Interviewer: How does an antibody grip a largely helical surface where acidic side chains lie beside an arginine and a histidine? Our target is a copper chaperone from Actinomycetota, possibly one domain of it, and our binder is an Fv.

The target sequence is: MSEQTYTVTGMTCDHCVRSVTEEIGGIDGVTGVVVDLPTGKVTVRSGTALDVADVRGAVEEAGYELTA

The starting design is: VH: EVQLVQSGAEVKKPGASVKVSCKASGYTFTNSSIHWVRQAPGQGLEWIGYIIVRRGRTTYRRKFQGRVTMTADTSTSTVYMELSSLRSEDTAVYYCAREERLPGEPYYLDYWGQGTLVTVSS VL: DVQVTQSPSSLSASVGDRVTITCRSSQSIEELYGFKGLSWYLHKPGKAPQLLIYEISNRASGVPDRFSGSGSGTDFTLTISSLQPEDFATYYCQQDQIFTSTFGQGTKVEIK

Folding the sequences together gives this model.
């Protein structure tokens, strides 16, 4: 079990939460995604540690930017 | 003008498969998800699942998992839904519906295909 | 999975009446995910469903202002302030849970 928190910039609305949750949640092994819109923090639960490149790809597919 | 045009009615035997097409036009096809929703006679709407066109990623309602496959062909702007191991209770009108995927925009099913009647009978 | 229940299942009304339809979900998406994934659709026999309301209260393009949506948590309402002849149809709410979605069983609005 792994839990990692990332910072995503560019999310300004509730729809952003849905799209980021959808794209990250589609990464193989992800079991949970929680987005805190005011802070831009995204917490991801997974069976094993994720490659940050996969998370960045998902965030960018949603239309936003991974900064940390 | 956004349009979703579906393939024609199908009559199938129990145990067979059916593949319904949904051709999109009037927008950037890869900026969408296509959902499938059905309505059996005398019943309400039932959500089946969706495909994210750009990534080809699918999500299916649990009751259809293992029987449904959705694919997208970007060269023809067409989504397909195949339902296998058909039973009489799969008789329904099947709709495709567009969910536009633009950053910062709300997601909802704004344009729907005309529906495809699939009849499963012995 | 989230279950969504509409009430009433049918109603009879006259042109000009105020109509209220309720949608209850077994789980609040807004509390879990922070977005308002509740929509309303109109469906007439032989036609494709038509989007009316998205995100609880926003009217879709071209939808008359007699249609309004409200609610929070697990309880949501579609209101038609003055029923018109073209409004006799079946109405569905839909709750979007991202990786699953559920329609209510429908509410048929018939002419009295």
């Amino acid at each position: 079990m792994s839990e990692q928190t990332y910072t995503v910039t560019g999310m300004t609305c509730d729809h952003c939460v849905r799209s980021v949750t959808e794209e990250i949640g589609g990464i193989d092994g992800v079991t949970g995604v929680v987005v805190d819109l005011p802070t831009g923090k995204v917490t991801v639960r997974s069976g094993t540690a994720l490659d940050v490149a996969d998370v960045r790809g998902a965030v960018e597919e949603a239309g936003y930017e991974l900064t940390a | 003008e956004v349009q979703l045009v579906q393939s024609g009615a199908e009559v199938k035997k129990p145990g067979a498969s059916v593949k319904v097409s949904c051709k999109a036009s009037g927008y950037t096809f890869t900026n969408s998800s296509i959902h499938w929703v059905r309505q059996a006679p005398g019943q309400g709407l039932e959500w089946i699942g969706y495909i994210i066109v750009r990534r080809g990623r699918t999500t299916y309602r649990r009751k259809f998992q293992g029987r449904v496959t959705m694919t997208a062909d970007t060269s023809t702007s067409t989504v397909y839904m195949e339902l296998s191991s058909l039973r009489s209770e799969d008789t329904a009108v099947y709709y495709c519906a567009r969910e536009e995927r633009l950053p910062g925009e709300p997601y909802y099913l704004d344009y729907w295909g005309q529906g495809t009647l699939v009849t499963v009978s012995s | 999975d989230v279950q969504v229940t509409q009430s009433p299942s049918s109603l009879s009304a006259s042109v000009g009446d105020r109509v209220t339809i309720t949608c209850r979900s077994s789980q609040s998406i807004e509390e879990l995910y922070g977005f308002k994934g509740l929509s309303w659709y109109l469906h007439k026999p032989g036609k494709a469903p038509q989007l009316l309301i998205y995100e609880i209260s926003n009217r879709a393009s071209g939808v008359p202002d007699r249609f309004s949506g409200s609610g929070s948590g697990t309880d949501f309402t579609l209101t038609i302030s003055s029923l018109q002849p073209e409004d006799f149809a079946t109405y569905y709410c839909q709750q979007d849970q991202i990786f699953t979605s559920t329609f209510g069983q429908g509410t048929k609005v018939e002419i009295k």

Designer: It has to accommodate both signs of charge and compensate polar groups for the water they lose. All structures and binding effects here are predicted, not measured. H: and L: mark the binder's heavy and light chains, target residues have no prefix, and numbering is sequential along each chain.

Interviewer: Is L:F99Y, in CDR-L3, likely to make the binder stickier?

Designer: No, likely less sticky. L:Phe99 rests against Glu22 and Gly25. Tyrosine keeps Gly25 but leaves Glu22 for Thr21, hydrogen bonding to its backbone, while L:Ile98 loses contact with Arg18. The new bond apparently doesn't repay the rearrangement.

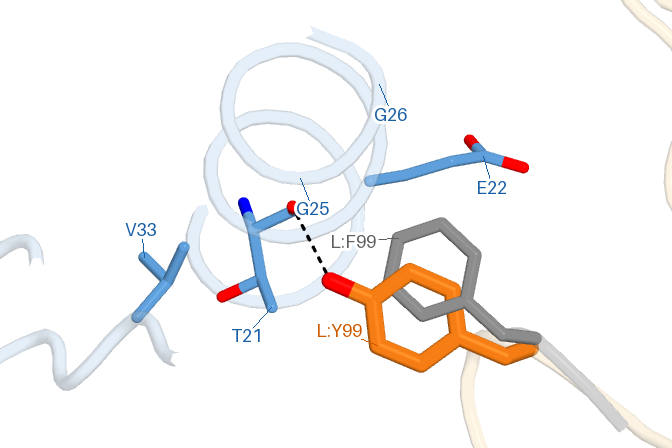
L:F99Y near Thr21, Glu22 and Gly25, with the old side chain gray, the new one orange and target residues blue. In every panel, a dashed line is a polar contact in that particular model; the text counts only contacts that most of the models share.

Interviewer: Does H:G104A, in CDR-H3, improve complementarity?

Designer: No, predicted binding worsens. The glycine backbone hydrogen bonds to Tyr64, whereas alanine only grazes Cys13, His15 and Tyr64. Losing that bond without gaining real packing is the probable cost.

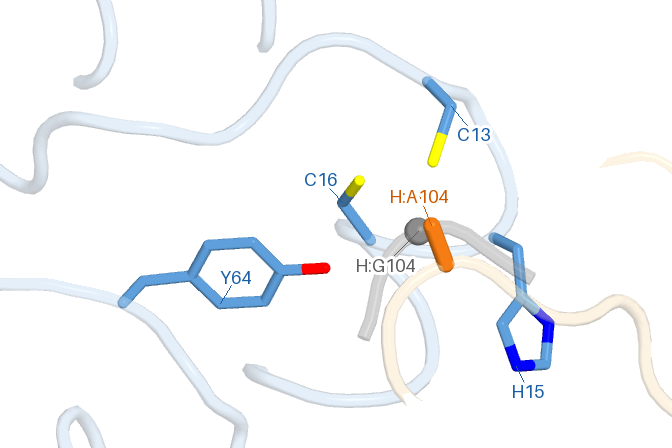
H:G104A beside Cys13, His15, Cys16 and Tyr64.

Interviewer: Would you keep H:Y50W, in CDR-H2, or drop it?

Designer: Drop it; modelled binding suffers badly. H:Tyr50 lies against Glu22 and hydrogen bonds to it. Tryptophan preserves only the packing, which suggests the carboxylate needs that hydroxyl. A new bond from H:Tyr107 to Ser19 doesn't compensate.

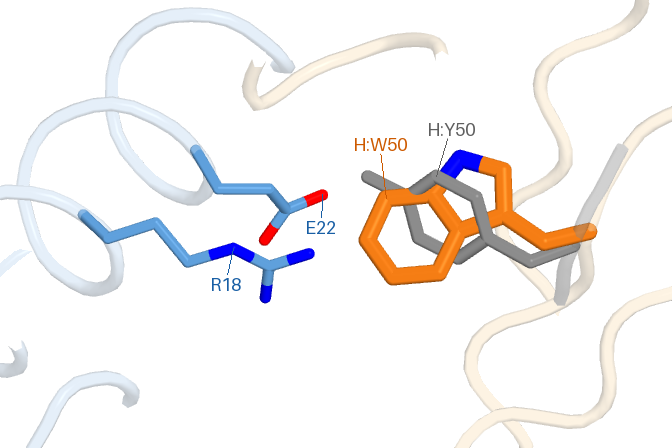
H:Y50W with Arg18 and Glu22.

Interviewer: What verdict would you give L:D96S, in CDR-L3?

Designer: Very unfavourable; expected binding falls sharply. L:Asp96 forms a salt bridge with Arg18, and serine removes its charge. That is a plausible cause, but the variant has no reliable bound structure to inspect.

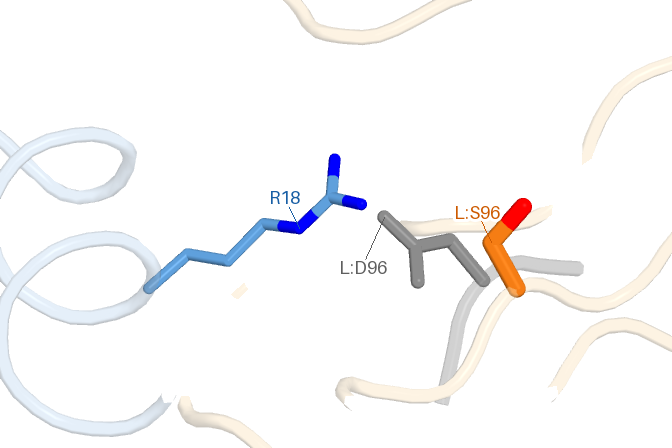
L:D96S shown with Arg18.

Interviewer: If L:D96W were the only difference from the best design so far, would binding stay the same?

Designer: No, it is predicted to decrease greatly, and again the binder can't be placed with confidence. A small polar replacement and a large aromatic one both fare badly, pointing to the missing charge opposite Arg18.

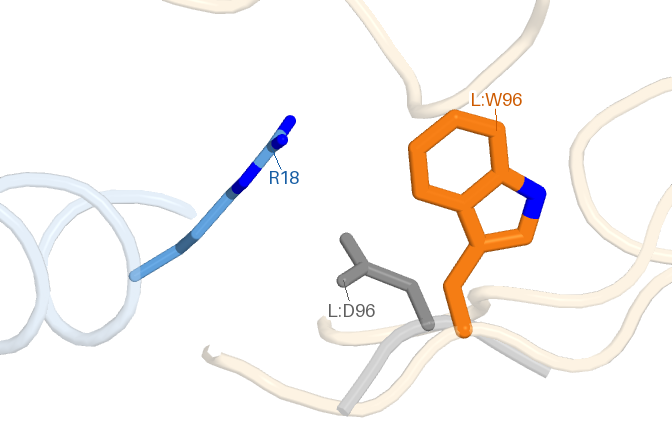
L:D96W shown with Arg18.

Interviewer: Does L:F35W, in CDR-L1, bring about stronger binding?

Designer: No, computed binding weakens. L:Phe35 lies against Arg18, as aromatic rings often do with arginine. Tryptophan does the same, so the contacts don't explain the loss.

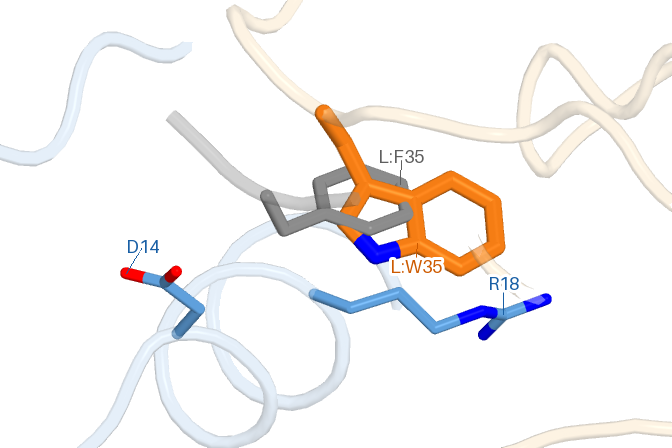
L:F35W near Asp14 and Arg18.

Interviewer: Is H:P106L, in CDR-H3, likely to give a stickier binder?

Designer: No, likely a less sticky one. Leucine touches His15 as proline does, but neighbouring H:Tyr107 comes away from Ser19. Proline's constrained backbone may help hold this loop against the helix.

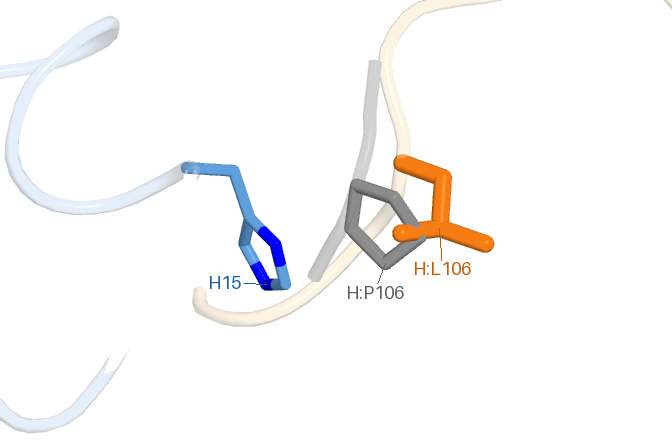
H:P106L beside His15.

Interviewer: Does H:I52L, in CDR-H2, improve the fit?

Designer: No, modelled binding worsens. Either isomer only brushes Glu22 and Glu23. With leucine, however, H:Arg101 loses its salt bridge to Glu23, although H:Glu99 also escapes the like charge of Glu22. I infer that isoleucine's shape helps position nearby side chains.

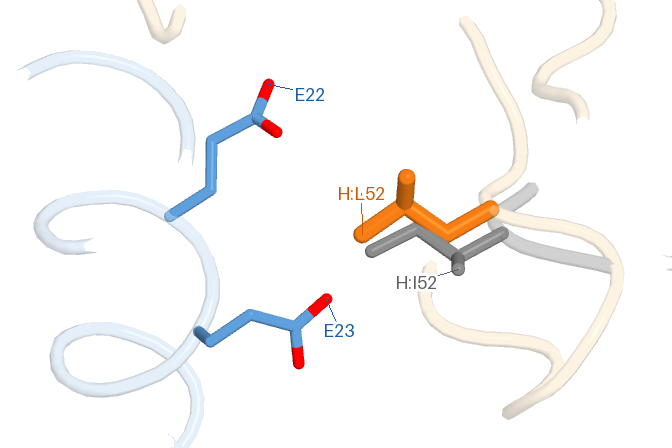
H:I52L near Glu22 and Glu23.

Interviewer: Would you keep or drop L:F35D?

Designer: Drop it; predicted binding suffers. Aspartate could in principle pair with Arg18, but it merely skims Asp14, His15 and Arg18. The ring's packing disappears, and no salt bridge replaces it.

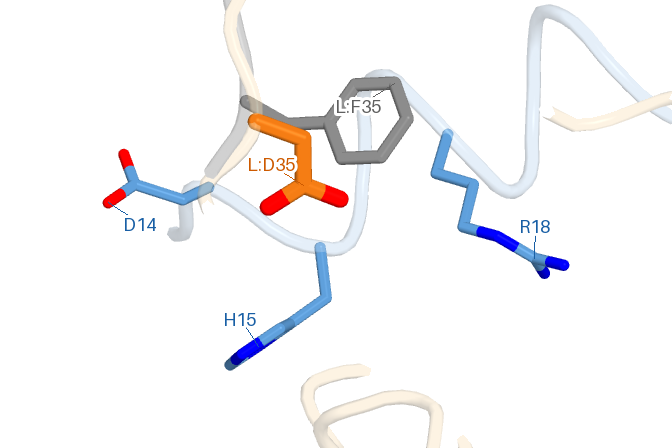
L:F35D with Asp14, His15 and Arg18.

Interviewer: What is your verdict on H:R54Y, in CDR-H2?

Designer: Unfavourable; computed binding goes down. The salt bridge from H:Arg54 to Glu61 becomes a hydrogen bond with packing, and H:Tyr107 gains a bond to Ser19. Charge pairing seems worth more at this position than those gains.

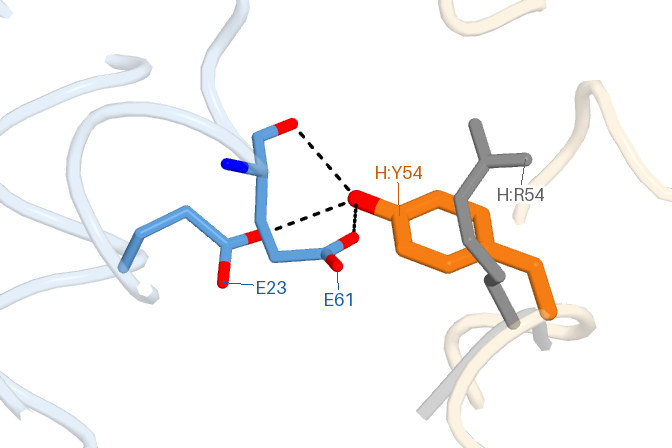
H:R54Y near Glu23 and Glu61.

Interviewer: With H:G104I as the only change, would binding remain the same?

Designer: No, it is expected to decrease. The backbone bond to Tyr64 disappears, and isoleucine finds no lasting contact with the target. Its branching close to the backbone may suit this loop poorly. Elsewhere, L:Asp96 settles against Arg18, while L:Glu30 approaches the similarly charged Asp14.

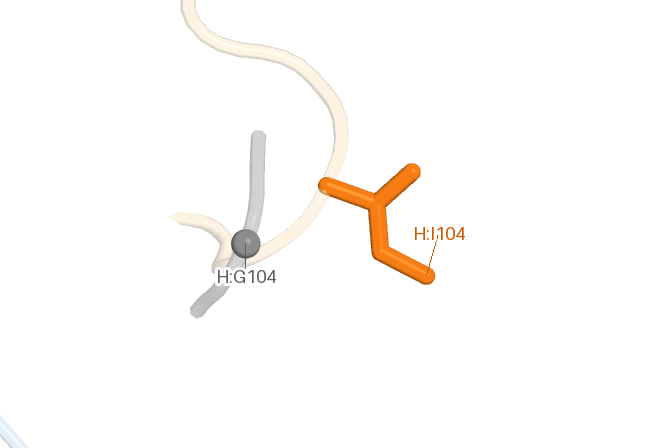
H:G104I, with the old binder laid onto the new pose and no target residue close enough to draw.

Interviewer: Does L:I98Y, in CDR-L3, strengthen binding?

Designer: No, predicted binding weakens greatly. L:Ile98 nestles among Arg18, Thr21 and Glu22 on one face of the helix. Tyrosine may be too bulky there, though no dependable pose emerges to confirm it.

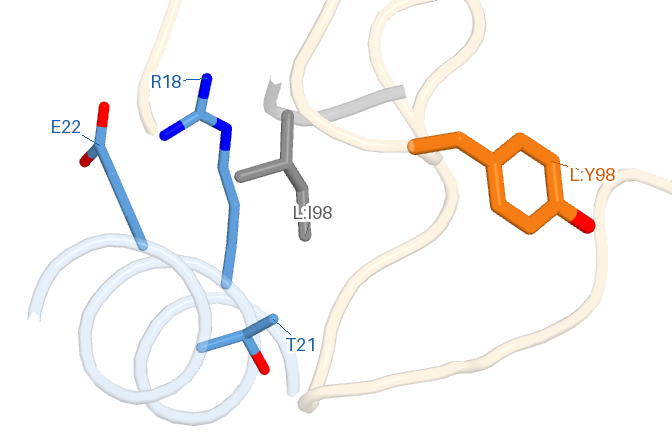
L:I98Y laid onto the earlier design's pose, with Arg18, Thr21 and Glu22.

Interviewer: Is L:I98L likely to make the binder stickier?

Designer: No, likely far less sticky. Leucine keeps Thr21 but loses Arg18 and Glu22. Since it matches isoleucine in size and is similarly hydrophobic, the position seems to select for shape, which would also account for tyrosine.

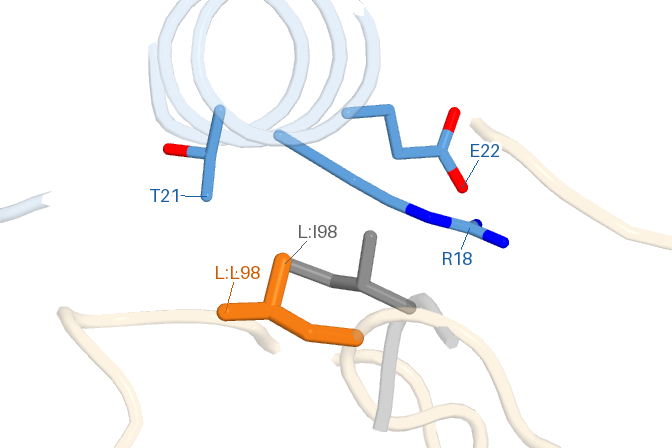
L:I98L beside Arg18, Thr21 and Glu22.

Interviewer: Does H:R101N, in CDR-H3, improve complementarity?

Designer: No, modelled binding becomes much worse. H:Arg101 sits near the like charge of Arg18 but bridges to Glu22 and Glu23. Short, neutral asparagine would remove repulsion and attraction together, and the attraction presumably matters more. Its own placement is too uncertain to describe. The starting design remains the best design so far.

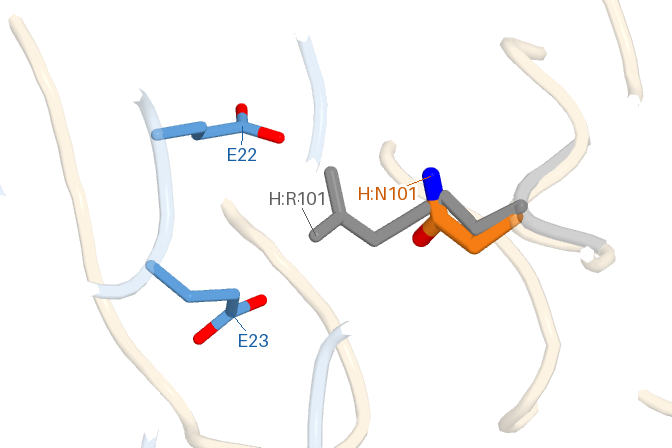
H:R101N laid onto the earlier design's pose, with Glu22 and Glu23.

Interviewer: Would you keep H:R55H, in CDR-H2, or drop it?

Designer: Keep it; predicted binding improves, making this the best design so far. Histidine replaces arginine's salt bridge to Glu23 with a hydrogen bond and still leans on Glu61, while L:Glu30 moves near Asp14. Those contacts don't explain the gain. Perhaps a compact ring fits more easily between H:Arg54 and H:Arg57, with less crowding of positive charge.

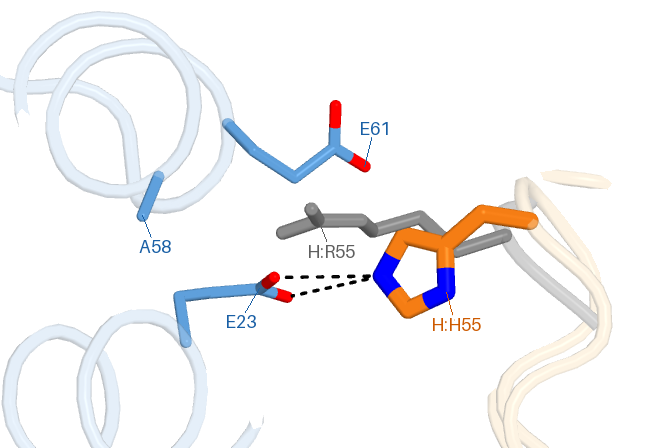
H:R55H near Glu23, Ala58 and Glu61.

Interviewer: With that change carried forward, what verdict would you give H:G104L?

Designer: Favourable; computed binding goes up, so it stays too. In this background, the glycine backbone hydrogen bonds to His15 and Tyr64. Leucine preserves those bonds and adds packing against Tyr64, although L:Glu55 loses its packing on His15. The benefit probably comes from adding hydrophobic contact while retaining the backbone bonding, which neither alanine nor isoleucine manages. Those variants still have H:Arg55, though, so the background may matter as well as the shape.

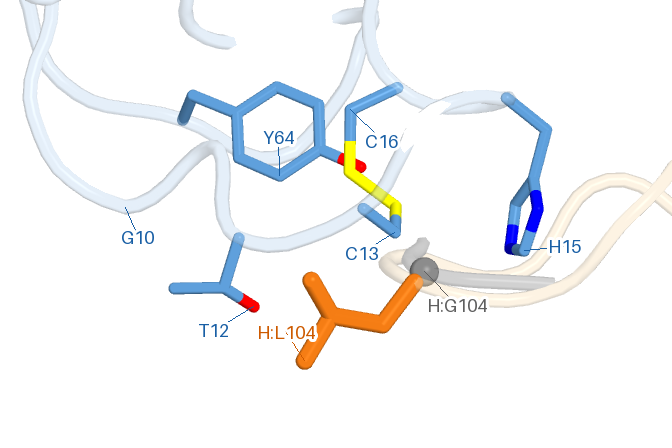
H:G104L with Gly10, Thr12, Cys13, His15, Cys16 and Tyr64.

Interviewer: Which design comes out best overall?

Designer: The one carrying H:R55H/H:G104L. It is predicted to bind far better than the start, with moderate confidence in the modelled interface.

Its sequence is: VH: EVQLVQSGAEVKKPGASVKVSCKASGYTFTNSSIHWVRQAPGQGLEWIGYIIVRHGRTTYRRKFQGRVTMTADTSTSTVYMELSSLRSEDTAVYYCAREERLPLEPYYLDYWGQGTLVTVSS VL: DVQVTQSPSSLSASVGDRVTITCRSSQSIEELYGFKGLSWYLHKPGKAPQLLIYEISNRASGVPDRFSGSGSGTDFTLTISSLQPEDFATYYCQQDQIFTSTFGQGTKVEIK

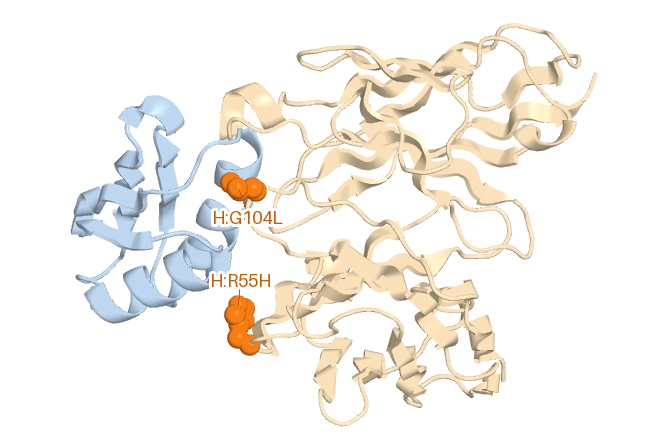
The whole complex, with the target pale blue, the binder pale orange and the H:R55H/H:G104L side chains as orange spheres.

Interviewer: So what does this target want from a binder?

Designer: The predictions favour matched charges and precise shape around Arg18, Glu22 and Glu23. The most sensitive positions call for an acid at L:Asp96 facing Arg18, a long cation at H:Arg101 reaching Glu22 and Glu23, a hydroxyl at H:Tyr50 for Glu22, and the particular branching of L:Ile98 against the helix.

Around that core, they favour H:Arg54 paired with Glu61, a compact hydrogen-bonding partner for Glu23 at H:His55 and, alongside it, H:Leu104 lying against Tyr64 with its backbone bonds intact. L:Phe35, L:Phe99, H:Pro106 and H:Ile52 each outperform the replacements considered.

They disfavour neutralising the central salt bridges, enlarging the aromatic rings, and losing the backbone bond to Tyr64. Even exchanging isoleucine for leucine can be costly, so a chemically conservative change still needs checking against its own contacts and those of its neighbours.